# Changes to an antibody Fv directed at ribosome-binding factor A

The target was ribosome-binding factor A from Candidatus Atelocyanobacterium thalassa.

Target sequence: MANSRRVSRISSLIKREISNMLLFDIKDDRVGAGMISITNVYLSGDLQHVKIFVSIYGTEELQLETMQGLRSSEGYVRKELAQRIRLRRAPDVQFFQDHSIEKGNEMLHLLNELRDTDTTEQDASSLI

Starting Fv, numbered sequentially along each chain: VH: EVQLLESGGGLVQPGGSLRLSCAASGFAIRYSAMNWVRQAPGKGLEWVSSILPSGKNIYYADSVKGRFTISRDNSKNTLYLQMNSLRAEDTAVYYCAGPDRPTRLEVWGQGTTVTVSS VL: DIQMTQSPSSLSASVGDRVTITCRSSQRIGNSLNWYQQKPGKAPKLLIFVASRLRSGVPSRFRGSGSETDFTLTISGLQPEDSATYYCQQAKRYPLTFGGGTKVEIK

All structures and binding effects described here are computed predictions, not experimental findings.

## Heavy L52→Y and light N34→D

Heavy L52→Y with light N34→D was evaluated for its effect on binding, and the prediction was strongly unfavorable. In the incumbent, at this point the starting design, heavy L52 in CDR-H2 lay against the target's helical residues E61, L62 and E65, while light N34 in CDR-L1 only grazed target Y57. The mutant could not be placed reliably on the target. Tyrosine may have been too bulky for the leucine's site, but the added aspartate charge could also have contributed.

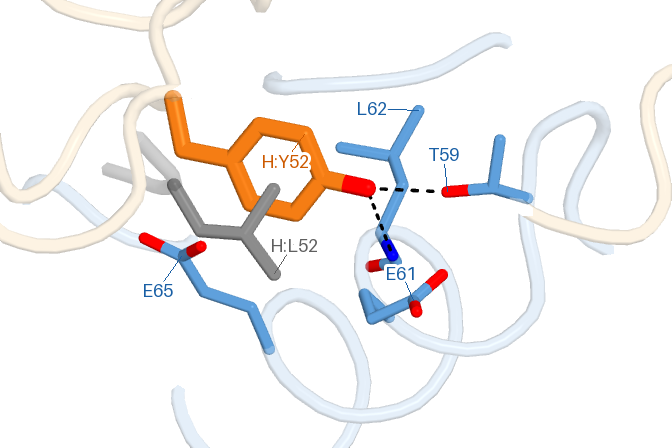
Heavy L52→Y beside target T59, E61, L62 and E65, with the old side chain gray, the new one orange and target residues blue. The close-ups each come from a single predicted structure, whose polar contacts are dashed; the description keeps to bonds found in a majority of the models.

## Heavy Y31→F and heavy P53→E

Heavy Y31→F with heavy P53→E seemed, in the model, to hurt binding severely. Heavy Y31 in CDR-H1 had brushed target D29 and G32, and heavy P53 in CDR-H2 had rested against target L62. No dependable complex emerged. Glutamate may have been a poor substitute for a rigid, nonpolar proline near an acidic surface, although the two changes were not separated.

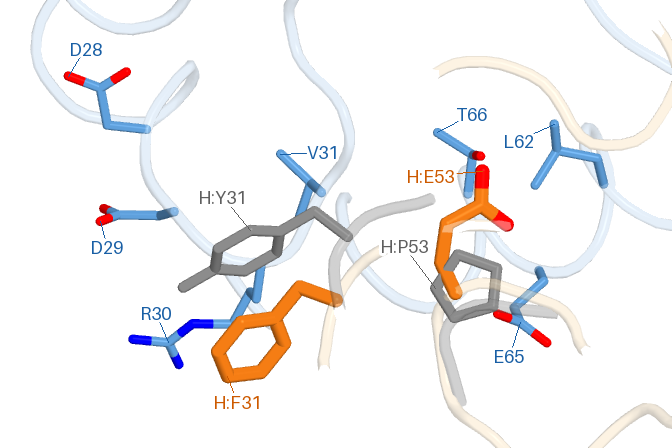
Heavy Y31→F and P53→E, laid onto the incumbent's pose, near target D29, R30, L62 and E65.

## Heavy P99→V and heavy R104→Q

Heavy P99→V with heavy R104→Q was computed against the incumbent, and the outcome was positive for binding. Both changes lay in CDR-H3. Heavy position 99 had no persistent target contact before or after, while position 104 exchanged contact with target G34 for contact with M35.

The Fv also shifted. Heavy R101 gained hydrogen bonds to the backbone of target L22 and I26, and heavy P53 met target D29, although light K92 lost its salt bridge to target E102. The benefit may therefore have come from reseating the loop. This mutant became the incumbent.

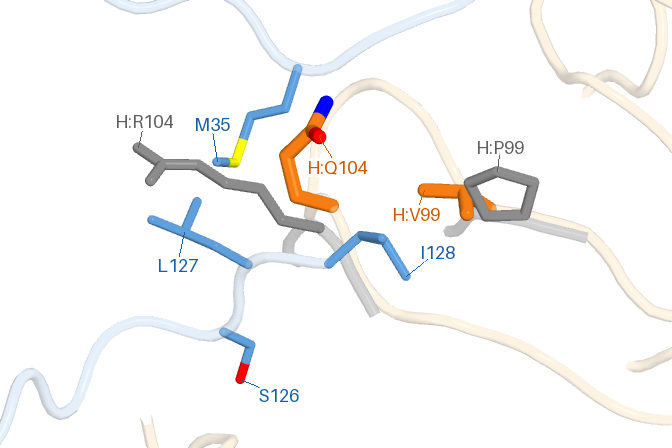
Heavy R104→Q and P99→V near target M35, S126, L127 and I128, with the old binder laid onto the new pose.

## Heavy L52→Y and light F49→Y

What heavy L52→Y with light F49→Y produced was much weaker predicted binding. Heavy L52 had still contacted target E61, L62 and E65, and the framework residue light F49 had leaned on target L127. The mutant found no convincing position on the target. Because heavy Y52 had now accompanied this result with different partners, it was the likelier cause.

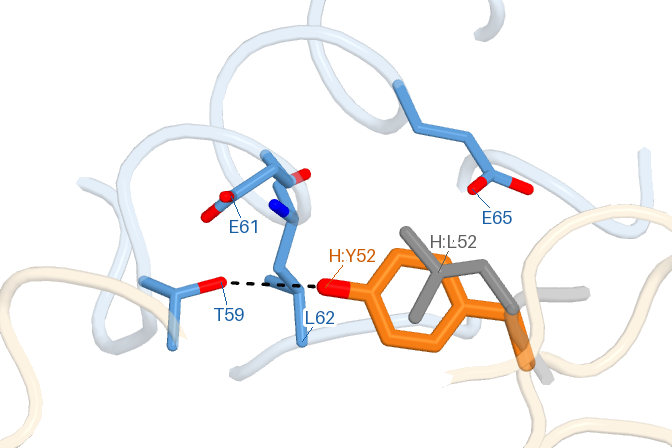
Heavy L52→Y beside target T59, E61, L62 and E65.

## Heavy Q104→Y and light L54→N

The mutant carrying heavy Q104→Y and light L54→N was set against the incumbent, and its modelled binding was essentially indistinguishable. Despite a shift in pose, heavy Y104 touched target M35 as the glutamine had. Light position 54 in CDR-L2 merely traded a faint contact with target D123 for one with D118. The aromatic ring apparently added little, and neither change was kept.

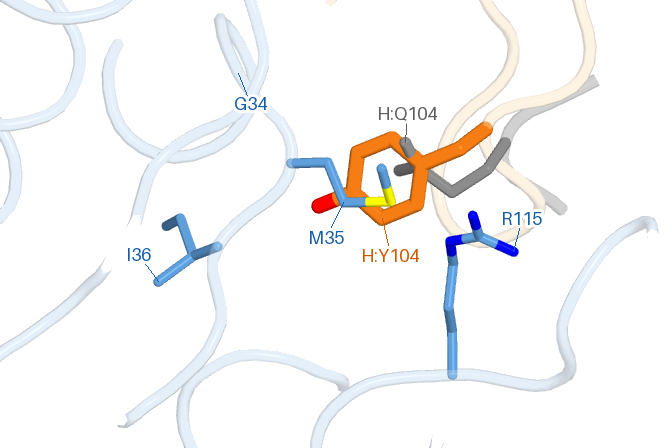
Heavy Q104→Y near target G34, M35, I36 and R115, with the old binder laid onto the new pose.

## Heavy T103→R and light K92→S

Heavy T103→R with light K92→S made predicted binding far weaker. Light K92 in CDR-L3 had held target E60 through a backbone hydrogen bond, side-chain packing and a salt bridge. Serine, short and neutral, preserved only the backbone bond.

Heavy position 103 in CDR-H3 had no lasting contact as either residue, but the pose moved, and heavy R101 lost target V31 and its bond to the L22 backbone. Losing the charge pair was a plausible cause, though the new arginine may also have disturbed its loop.

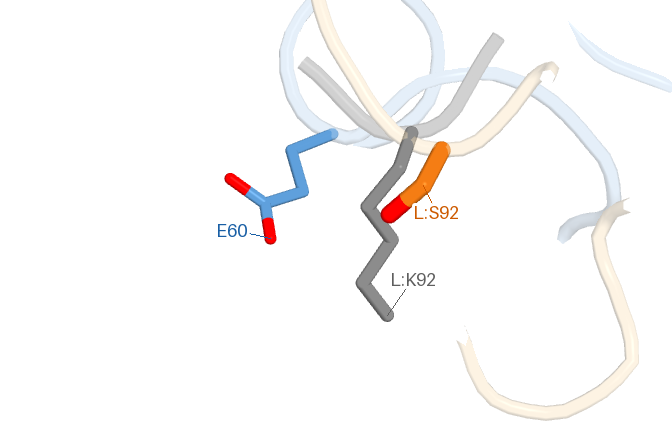
Light K92→S beside target E60.

## Light F49→Y and light Y94→Q

Light F49→Y with light Y94→Q was assessed next, and the predicted effect on binding was neutral. Light Y49 left target L127 and only skimmed M35 and S126. In CDR-L3, light Q94 gave up the tyrosine's contact with target T59 but kept both the packing and the backbone hydrogen bond with E61.

In the shifted pose, heavy Y31 reached target K27, and heavy R101 exchanged target L22 and V31 for L23, so gains may have offset losses. The incumbent stayed. Tolerance of light Y49 here strengthened the suspicion that heavy Y52 had caused the earlier losses.

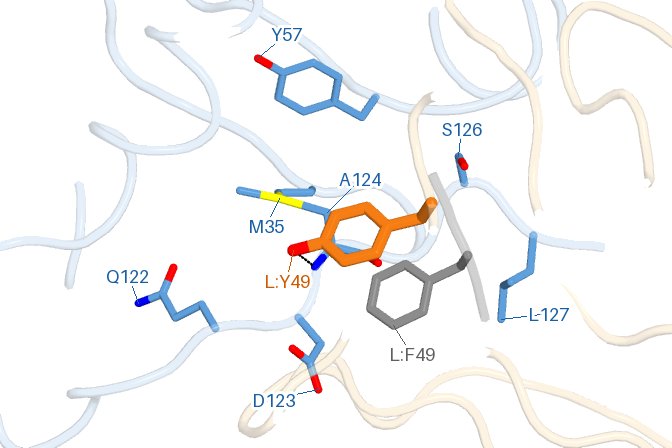
Light F49→Y near target M35, Y57, S126 and L127.

## Light R53→F and light S56→R

Light R53→F with light S56→R seemed not to matter for modelled binding. Within CDR-L2, light position 53 surrendered a salt bridge to target D123 and instead settled against target M107, L108 and L111, a nonpolar patch suited to phenylalanine. Light position 56 made no consistent contact either way, and heavy R101 lost target V31 as the pose moved. Hydrophobic contact may have roughly repaid the lost charge pair. Neither change was carried forward.

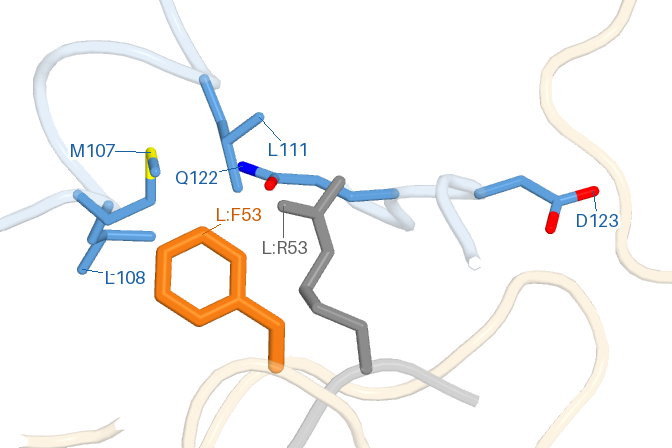
Light R53→F near target M107, L108, L111 and D123.

## Heavy L52→I and light Y94→I

For heavy L52→I with light Y94→I, the computed outcome was sharply negative for binding. Both original residues had contacted target E61, from different chains, and the mutant yielded no trustworthy complex. Isoleucine branches next to the backbone, so even this isomer of leucine might have fitted poorly. Altering both sides of the E61 contact left the responsible change uncertain.

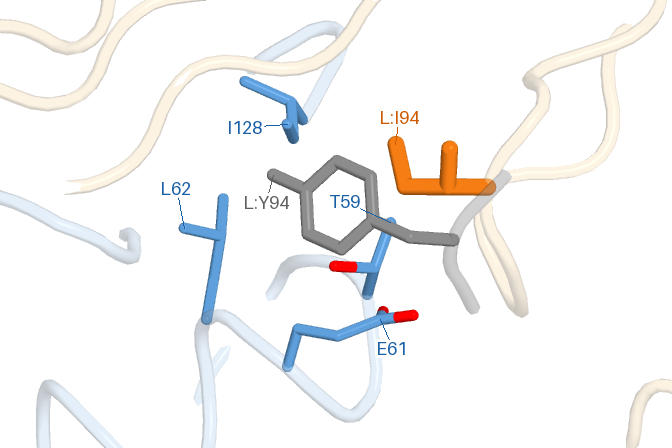
Light Y94→I near target T59, E61, L62 and I128.

## Heavy S54→Y and heavy V99→M

Heavy S54→Y with heavy V99→M produced weaker predicted binding. Heavy S54 in CDR-H2 had bonded to target E65 through both its backbone and its hydroxyl. Tyrosine retained the backbone bond and a contact with target R30, but lost the side-chain bond.

As the Fv shifted, heavy L52 also lost target E61. New contacts, from heavy M99 to target M35 and from light F49 to target Y57, apparently did not compensate for this looser hold on the helix.

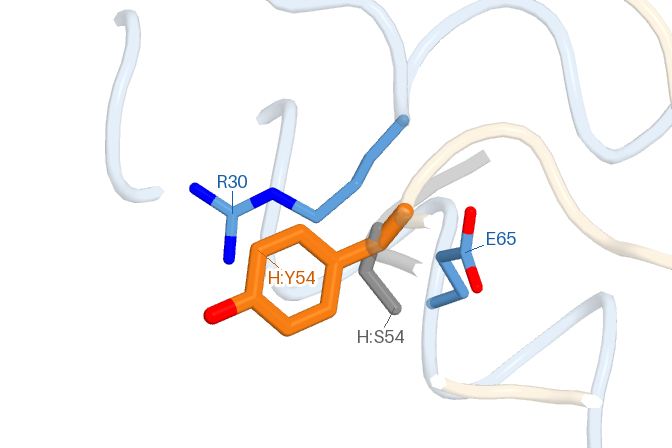
Heavy S54→Y beside target R30 and E65.

## Heavy L52→N and heavy E106→Y

Compared with the incumbent, the mutant with heavy L52→N and heavy E106→Y was predicted to be an inferior binder. Heavy N52 hydrogen-bonded to target E65 but no longer covered E61 or L62. Heavy position 106 in CDR-H3 moved from target I128 to M35.

In the altered pose, heavy A33 picked up target L62, but heavy Y31 lost target D29, and heavy S54 lost target R30 and its backbone bond to E65. A new polar bond seemed a poor exchange for leucine's broad contact. Larger, differently branched and polar replacements for heavy L52 had all fared worse, though always alongside another change.

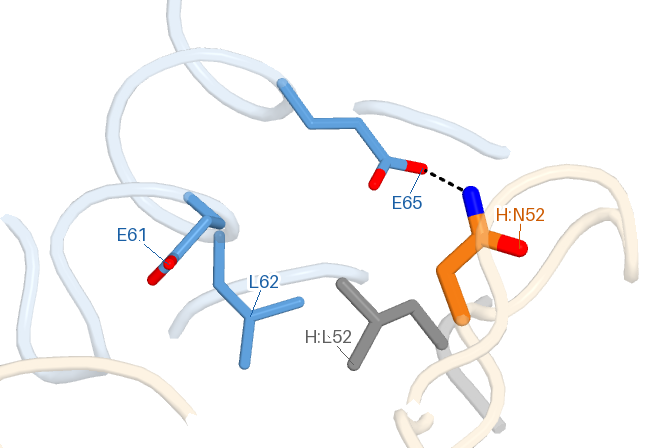
Heavy L52→N beside target E61, L62 and E65.

## Heavy R30→N and light R53→I

Heavy R30→N with light R53→I made predicted binding stronger. In CDR-H1, heavy N30 replaced a salt bridge to target D29 with a hydrogen bond and close packing. Light I53 abandoned the salt bridge to target D123 without finding a stable partner, and heavy R101 lost target V31 in the shifted pose.

These contacts did not readily explain the gain. Exposed salt bridges often contribute little, because water competes for both charges, so these may have been cheap to lose. Both changes entered the incumbent.

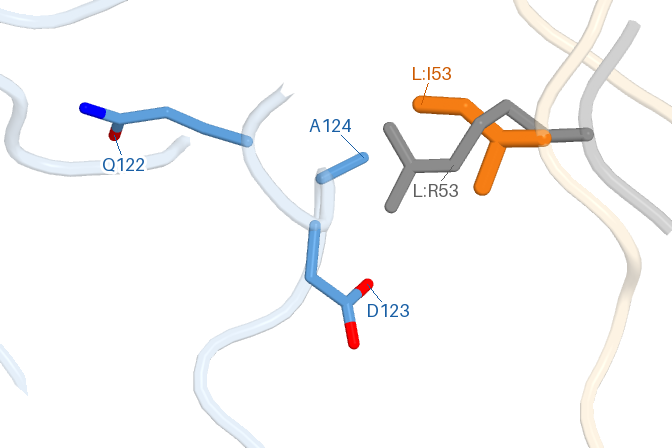
Light R53→I near target Q122, D123 and A124.

## Light N34→Q and light Y94→D

The predicted effect of light N34→Q with light Y94→D on binding was strongly unfavorable. Light N34 by then hydrogen-bonded to target Y57, and glutamine kept that bond while adding packing. Light D94 gained a hydrogen bond to target T59 and kept its backbone bond to E61, but stopped packing against E61 and placed a negative charge close to it. Repulsion was the likeliest explanation, consistent with the earlier tolerance of neutral glutamine at light position 94.

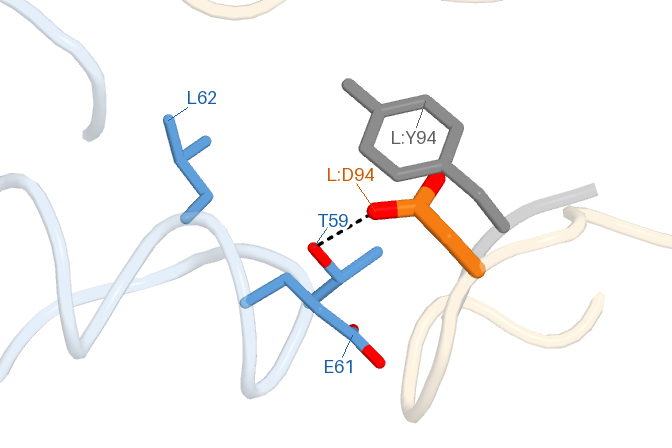
Light Y94→D beside target T59, E61 and L62.

## Heavy Y31→F and light L96→I

Heavy Y31→F with light L96→I appeared to help binding in the model. Heavy F31 kept the contact with target D29 and extended it to K27, whose long aliphatic stem can accommodate a nonpolar ring. Light position 96 in CDR-L3 remained in marginal contact with target T59.

The visible gain thus lay at heavy F31, although its effect was not isolated. Its success here also suggested that heavy P53→E had been the damaging partner earlier. This mutant became the incumbent.

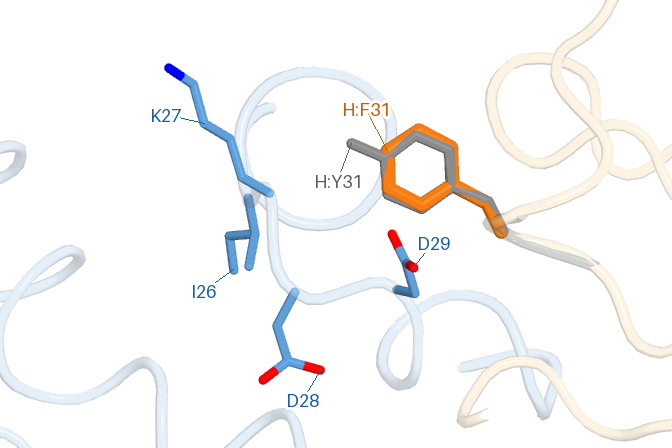
Heavy Y31→F near target I26, K27, D28 and D29, with the old binder laid onto the new pose.

## What the predictions favored against this target

The best design overall carried heavy R30→N, Y31→F, P99→V and R104→Q, with light R53→I and L96→I. It was predicted to bind far better than the starting Fv, through a confidently modelled interface.

Final sequence: VH: EVQLLESGGGLVQPGGSLRLSCAASGFAINFSAMNWVRQAPGKGLEWVSSILPSGKNIYYADSVKGRFTISRDNSKNTLYLQMNSLRAEDTAVYYCAGVDRPTQLEVWGQGTTVTVSS VL: DIQMTQSPSSLSASVGDRVTITCRSSQRIGNSLNWYQQKPGKAPKLLIFVASILRSGVPSRFRGSGSETDFTLTISGLQPEDSATYYCQQAKRYPITFGGGTKVEIK

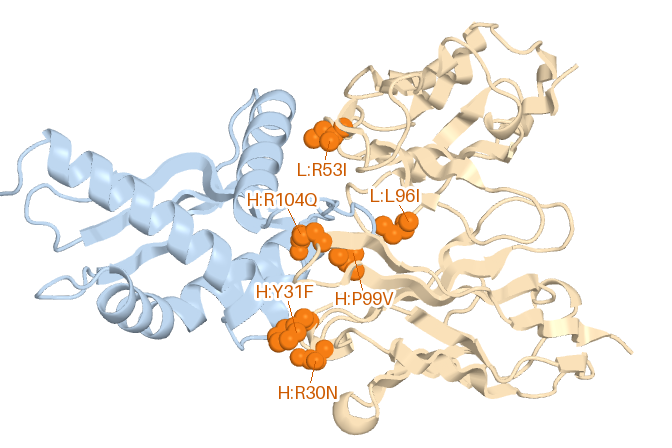
The final complex, with the target pale blue, the Fv pale orange and side chains differing from the start shown as orange spheres.

The predictions favored preserving the hold on the target's T59–E65 stretch. Leucine at heavy 52 covered target E61, L62 and E65, while the small polar side chains of heavy S54 and N57 bonded to E65. Positive light K92 and R93 paired with target E60, and neutral light Y94, together with heavy Y59, lay against E61.

Around target L22–D29, the favored arrangement had an amide at heavy 30, a nonpolar ring at heavy 31, proline at heavy 53, and heavy R101 bonding to the target backbone. In the final complex, target Y57 engaged light L33, N34, F49 and V50, and nonpolar light I53 reached target L108 and L111.

The predictions argued against replacing heavy L52, enlarging heavy S54, removing the charge of light K92, or placing acidic residues at heavy 53 or light 94. Since every mutant paired changes, these preferences remained inferences.